Our target is an acyl-CoA dehydrogenase from Arthrobacter, possibly just one domain of it.

Target sequence: MDIVEFLLARIREDLQKSGELLGRPSLSASDRWYEERLLLEAQAKHAVVEVVGAARQAALASLLENGDAITGSTAQGLHWTDLVLKALTLPYTRHADYQPSWALP

Starting binder sequence: HGKKRRKKLFKKAEKLKERLEKFAAIESPSDAEIDAGYAVIYEALEILIALIMETDDPDELRRFTDLLNRVALLGAKHFANVQAKEAREAAQ

Every structure and binding effect here is computed, and none has been measured.

We begin with Arg62 to Gln, on the binder's third helix, where the arginine forms a salt bridge with the target's Glu41. With this substitution, predicted affinity falls sharply, and the binder has no reliable placement on the target. Glutamine is shorter and uncharged, so losing the charge pair is the likely cost. The starting sequence remains our working design.

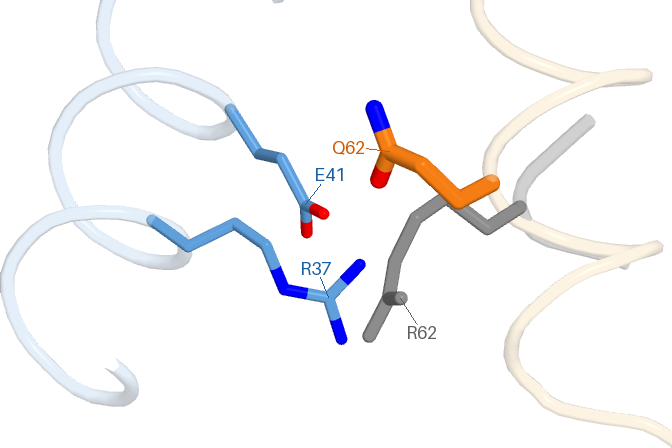
Arg62 to Gln beside the target's Arg37 and Glu41, with the old side chain gray, the new one orange and target residues blue. Only one of the repeated predictions is pictured each time, with dashes for its possible hydrogen bonds; the text follows the consensus of the predictions, so the two can differ.

Next we pair Tyr38 to Gln with Phe79 to Ile. Tyr38, on the second helix, rests against the target's Ser73, Gln76 and Trp80, while Phe79, on the third, covers its Ala55, Ala58, Ala59 and Gly77. This variant is predicted to bind far more weakly than the working design. Its position is uncertain, and with both rings gone we cannot apportion the blame.

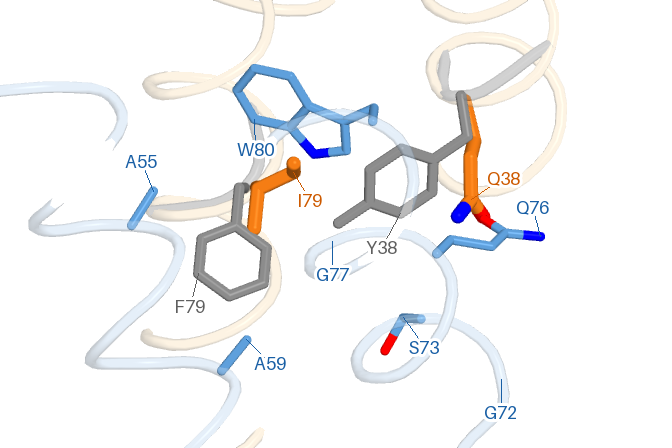
Tyr38 to Gln and Phe79 to Ile, laid onto the earlier design's pose, near the target's Ala55, Gln76 and Trp80.

Now take Phe79 to Ile alone, at that patch of small target residues. In this model, it appears to leave the binder much worse at binding. No convincing complex emerges, so this substitution is damaging by itself. Isoleucine branches close to the backbone and may lack the reach needed here.

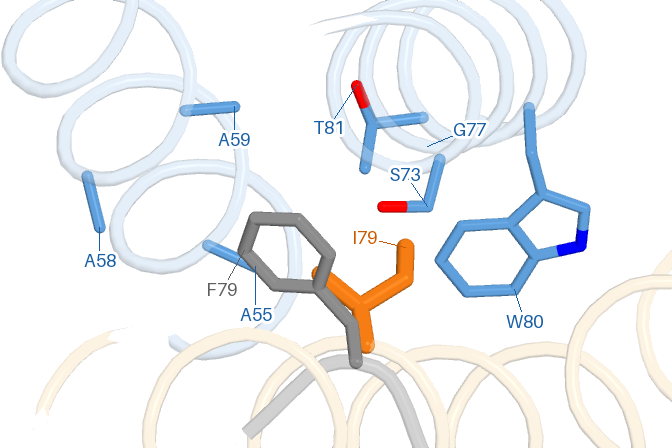
Phe79 to Ile, with the target's Ala55, Ala58, Ala59 and Gly77.

The following trial is Ala72 to Val, where the binder's third helix meets the target's Val84. The prediction suggests far poorer binding. We get no dependable contacts to inspect, but the helices may lie too close for valine's extra bulk.

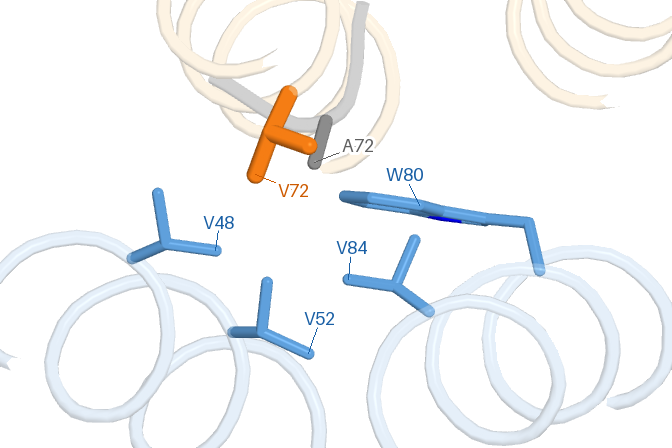
Ala72 to Val among the target's Val48, Val52, Trp80 and Val84.

We return to the binder's Tyr38, lying against the target's Ser73, Gln76 and Trp80, and change it to Val. Computed affinity drops steeply, and the docking becomes uncertain. A short, branched side chain probably cannot cover the surface that the ring does.

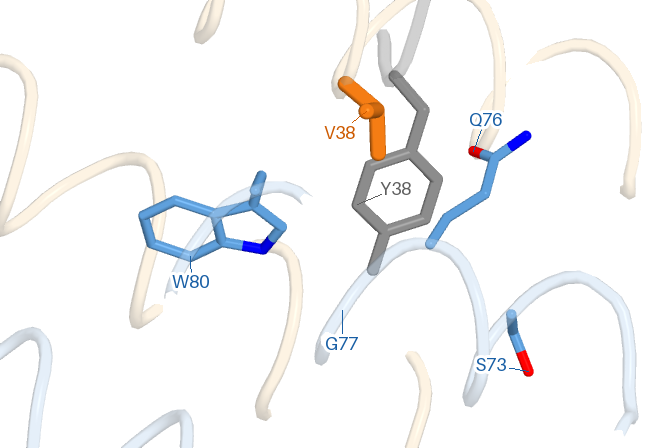
Tyr38 to Val, facing the target's Ser73, Gln76 and Trp80.

Consider Leu73 to Tyr, on the third helix, where the leucine nestles against the target's Val48 and Val51. This variant is expected to bind much more weakly than the working design. Its placement is unresolved; a long, rigid ring with a polar tip may suit those valines less well than leucine.

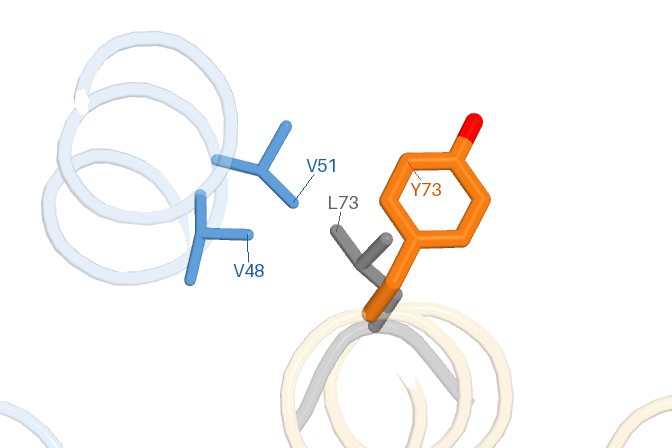
Leu73 to Tyr beside the target's Val48 and Val51.

One turn along the helix comes Ala76 to Ile. The alanine only grazes the target's Val51 and Trp80. In the model, the binder ends up far worse at binding, with no trustworthy arrangement. Light contact need not mean spare room, and isoleucine may push the helices apart.

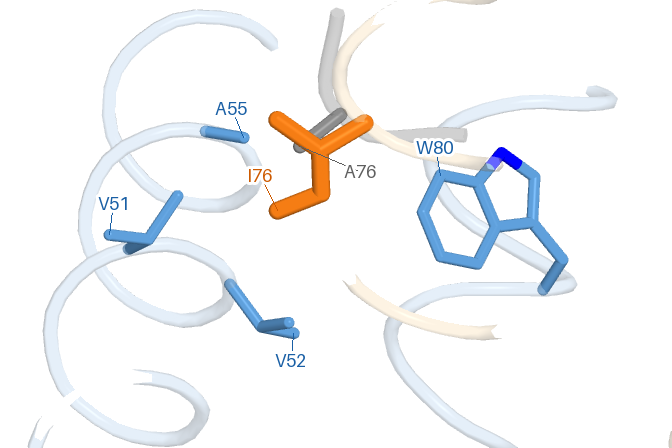
Ala76 to Ile, with the target's Val51, Val52, Ala55 and Trp80.

Now we combine Ala72 to Gly with Ala76 to Gln, replacing the alanine against the target's Val84 and the one skimming its Val51 and Trp80. The calculation points to much poorer binding, and it cannot place the binder with confidence. Glycine removes a methyl group and can loosen a helix, while glutamine adds polar bulk; either could be responsible.

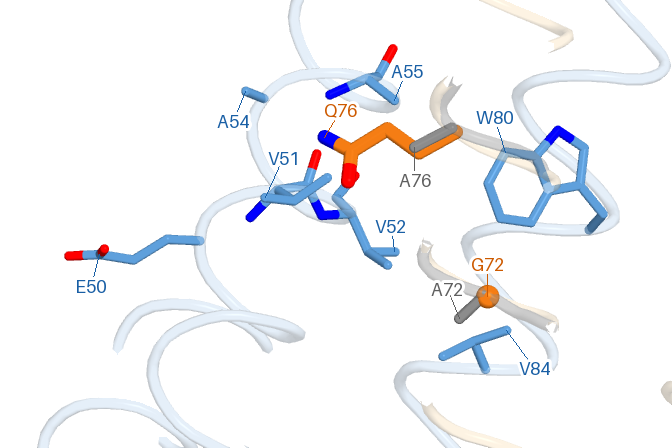
Ala72 to Gly and Ala76 to Gln, laid onto the earlier design's pose, near the target's Val51, Trp80 and Val84.

Farther along the third helix, we try Gln83 to Phe. The glutamine brushes the target's Ala58, Ala59 and Ser62. So modified, the binder loses a great deal of predicted affinity and has no well-defined docking. Such faint original contacts do not explain so large an effect.

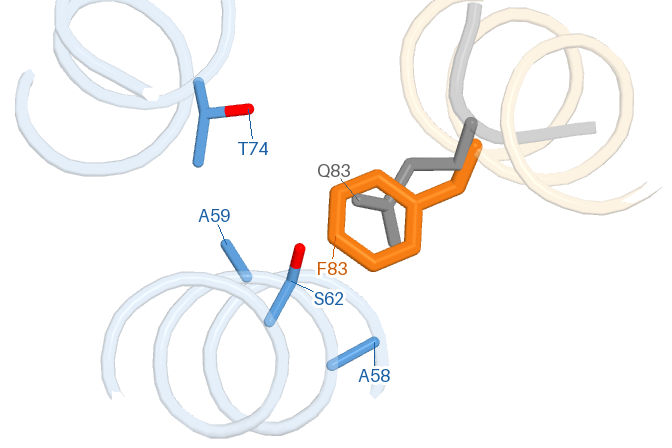
Gln83 to Phe near the target's Ala58, Ala59 and Ser62.

Next is Phe79 to Gln, replacing the ring over the target's Ala55, Ala58, Ala59 and Gly77. This variant is predicted to bind far more strongly than the working design, and it takes over that role.

The glutamine sits against the target's Ala55 and hydrogen bonds both to that residue's backbone and to Trp80. Elsewhere, the binder's Tyr42 gains a further hydrogen bond to the target's Gln76, and its Leu45 reaches the target's Leu83. The patch looks greasy, but it offers polar partners, and a slender amide can probably satisfy them as neither phenylalanine nor isoleucine can.

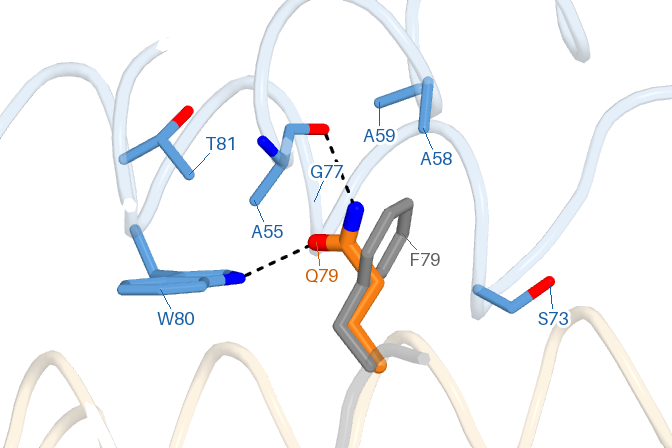
Phe79 to Gln, with the target's Ala55, Ala58, Gly77 and Trp80.

With Gln79 carried forward, we try Ala76 to Leu, where the alanine now rests on the target's Trp80. In this model, the substitution appears to leave the binder much worse at binding.

The leucine touches the target's Val51, Val52 and Trp80, and the binder picks up contacts with the target's Tyr34 and Leu88. But the binder's Gln79 loses its backbone hydrogen bond, its Leu73 leaves the target's Val51, and its Ile49 leaves the target's Leu83. The added bulk seems to shift the whole fit.

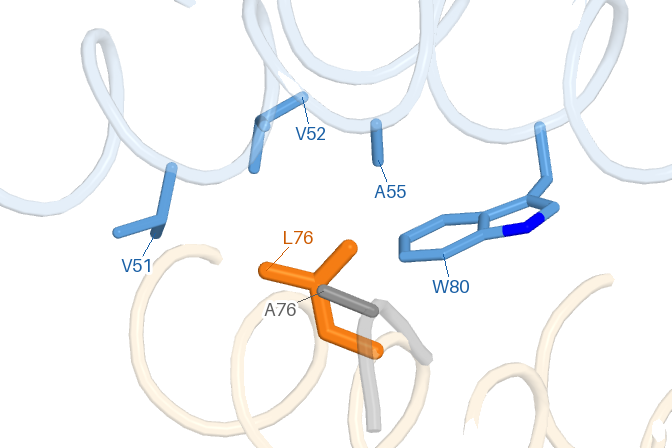
Ala76 to Leu among the target's Val51, Val52, Ala55 and Trp80.

We then pair Leu73 to Val with Gln79 to His. The leucine contacts the target's Val48 and Val51, and the glutamine bonds to its Ala55 and Trp80. The prediction indicates far poorer binding, without a credible docking. Valine may fall short, or histidine's ring may misplace its polar atoms; the trial cannot separate these.

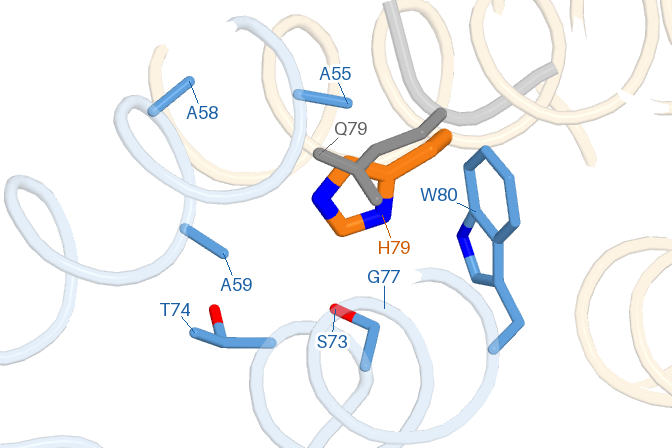
Gln79 to His, with the target's Ala55, Gly77 and Trp80.

What about Gln79 to Met alone, at the same hydrogen bonds to the target's Ala55 and Trp80? Predicted affinity falls. Methionine lies against the target's Ala55, Ala59, Gly77 and Trp80 but makes neither bond, and the contacts that the binder's Tyr42 and Leu45 had gained disappear. Since the two side chains have similar reach, the amide is probably what matters.

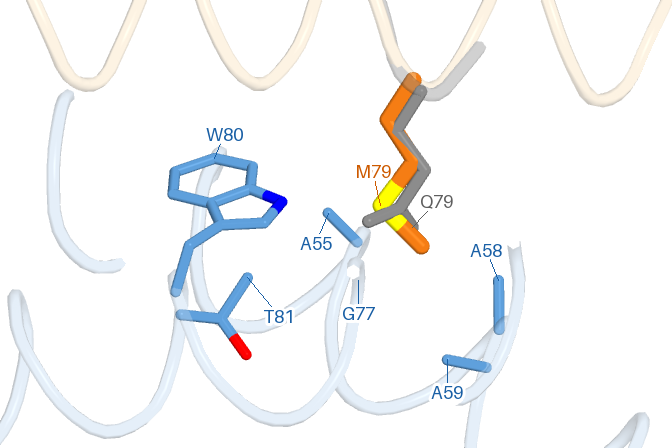
Gln79 to Met near the target's Ala55, Ala59, Gly77 and Trp80.

Now come Asn69 to Ser and Ala76 to Thr, both on the third helix, where the old residues touch the target's Val48 and Trp80 respectively. The variant is expected to bind more weakly than the working design. Serine keeps the Val48 contact and threonine adds the target's Val51, Val52 and Ala55, yet the binder's Tyr42 loses a hydrogen bond to the target's Gln76. Crowding by threonine is plausible, though serine may contribute.

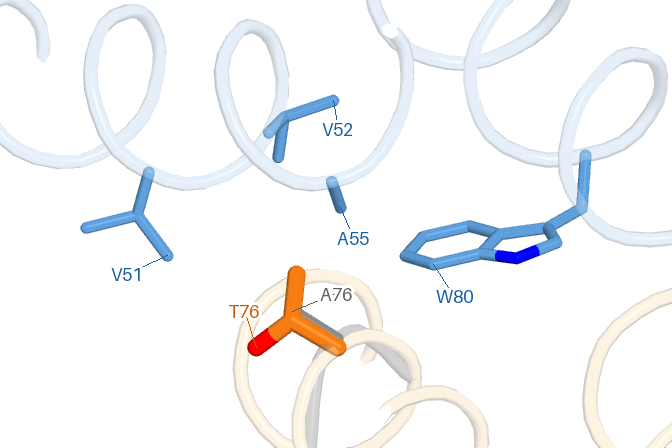
Ala76 to Thr, with the target's Val51, Val52, Ala55 and Trp80.

Here we take Tyr38 to Glu together with Ala76 to Tyr. Both original residues touch the target's Trp80, and Tyr38 also meets its Ser73 and Gln76. As modelled, the pair leaves the binder far worse at binding, with its position in doubt. Removing the ring at 38 and enlarging 76 have each hurt before, so both are suspects.

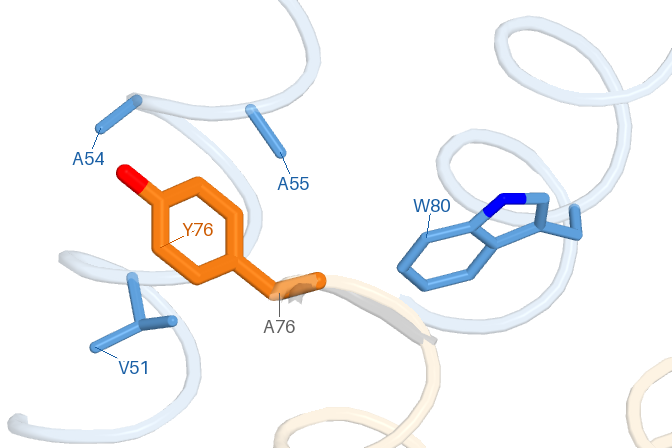
Ala76 to Tyr near the target's Val51, Ala54, Ala55 and Trp80.

We revisit Leu73 to Tyr, this time with Glu86 to Asp. The leucine lies on the target's Val48 and Val51, and the glutamate, late in the third helix, hydrogen bonds to its Ser73. The computation suggests much poorer binding.

The tyrosine keeps only Val51, the shorter aspartate scarcely reaches Ser73, and the binder's Tyr42 loses a hydrogen bond to the target's Gln76. Since tyrosine at 73 was costly alone, we cannot say what the aspartate adds.

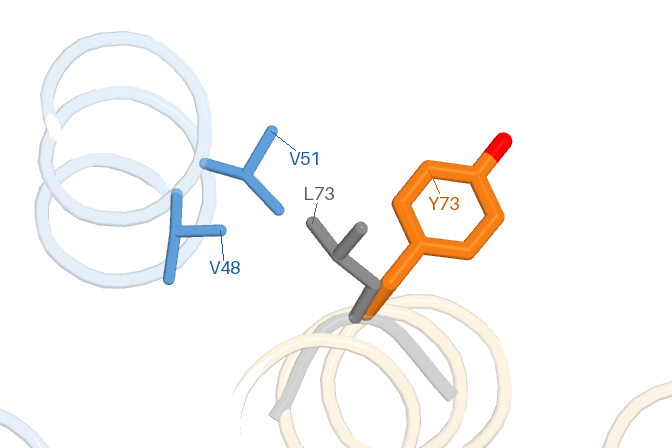
Leu73 to Tyr, facing the target's Val48 and Val51.

Next we combine Asn69 to Leu with Gly75 to Ala. The asparagine touches the target's Val48, and the glycine, also on the third helix, makes only glancing contact with its Trp80. With these substitutions, predicted affinity rises, and both enter the working design.

Leucine spans the target's Lys45, Val48 and Leu88, while alanine settles against the target's Trp80, which the binder's Tyr38 no longer touches. Wider nonpolar contact could explain the gain, as could alanine steadying the helix, but neither substitution is tested alone.

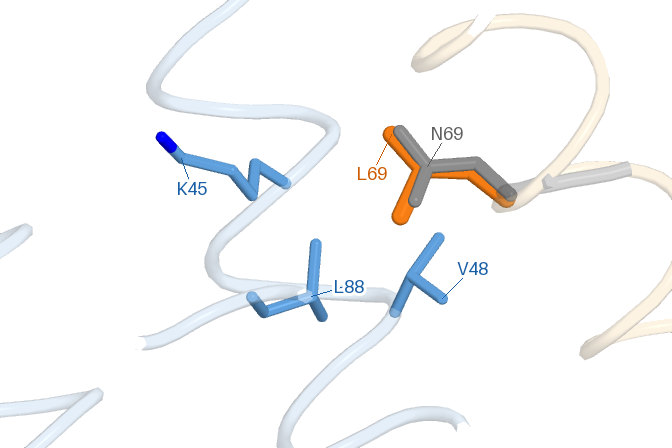
Asn69 to Leu among the target's Lys45, Val48 and Leu88.

From there we try Tyr38 to Phe with Leu69 to Val. The tyrosine now rests on the target's Gln76, and the leucine on its Lys45, Val48 and Leu88. This variant is predicted to bind more weakly than the working design. Phenylalanine keeps Gln76 and regains the target's Trp80, but valine retains only Val48. Valine's shorter reach is the likelier cause, though the missing hydroxyl at 38 may matter too.

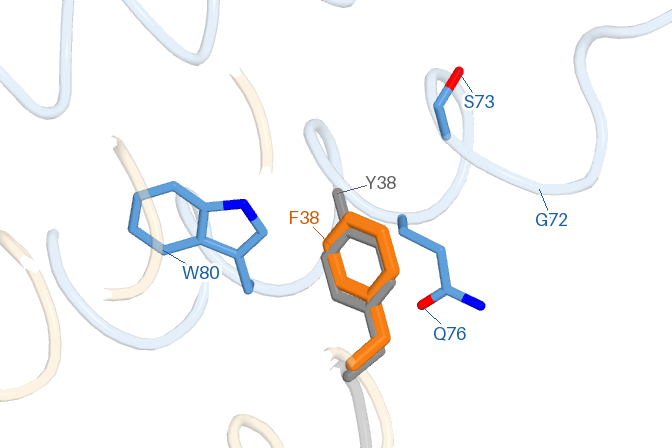
Tyr38 to Phe, with the target's Ser73, Gln76 and Trp80.

The best design overall therefore carries Asn69 to Leu, Gly75 to Ala and Phe79 to Gln. Its interface is modelled with confidence, and it is predicted to bind far better than the start.

Final binder sequence: HGKKRRKKLFKKAEKLKERLEKFAAIESPSDAEIDAGYAVIYEALEILIALIMETDDPDELRRFTDLLLRVALLAAKHQANVQAKEAREAAQ

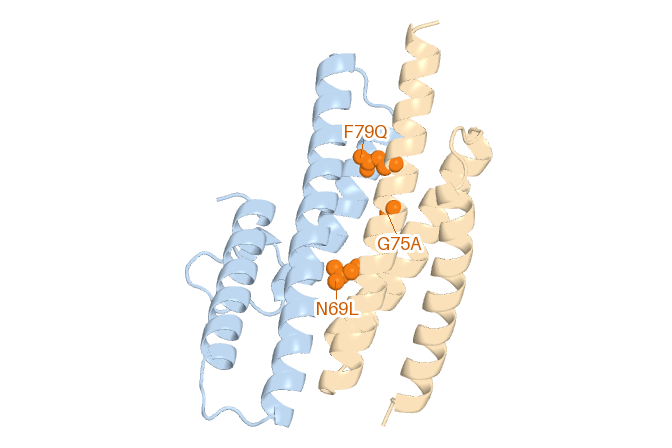
The whole final complex, with the target pale blue, the binder pale orange and side chains that differ from the start as orange spheres.

So what does this target want? The predictions favor a close fit around its Trp80, with nonpolar packing and well-placed hydrogen bonds. The clearest preference is for glutamine at binder position 79, bonding to the target's Trp80 and Ala55 backbone. They also favor leucines at 69 and 73 against the target's Val48 and its neighbors, and alanines at 72, 75 and 76, although the evidence for 69 and 75 comes from paired substitutions.

On the binder's second helix, the predictions support keeping a ring at 38. Tyr42, Leu45, Ile49 and Met53, never varied here, continue that face across the target's Gln76, Trp80, Leu83, Ala87 and Leu104. Toward the ends of the binder's third helix, Arg62 pairs with the target's Glu41, while Gln83 and Glu86 hydrogen bond to the target's Ala58 backbone and Ser73 respectively.

The predictions argue against neutralizing the binder's Arg62, adding bulk at 72 or 76, putting a ring at 73 or 83, or trading the amide at 79 for a nonpolar group. Against this target, a side chain that touches more of the surface can still lower predicted affinity, probably by disturbing the contacts around it.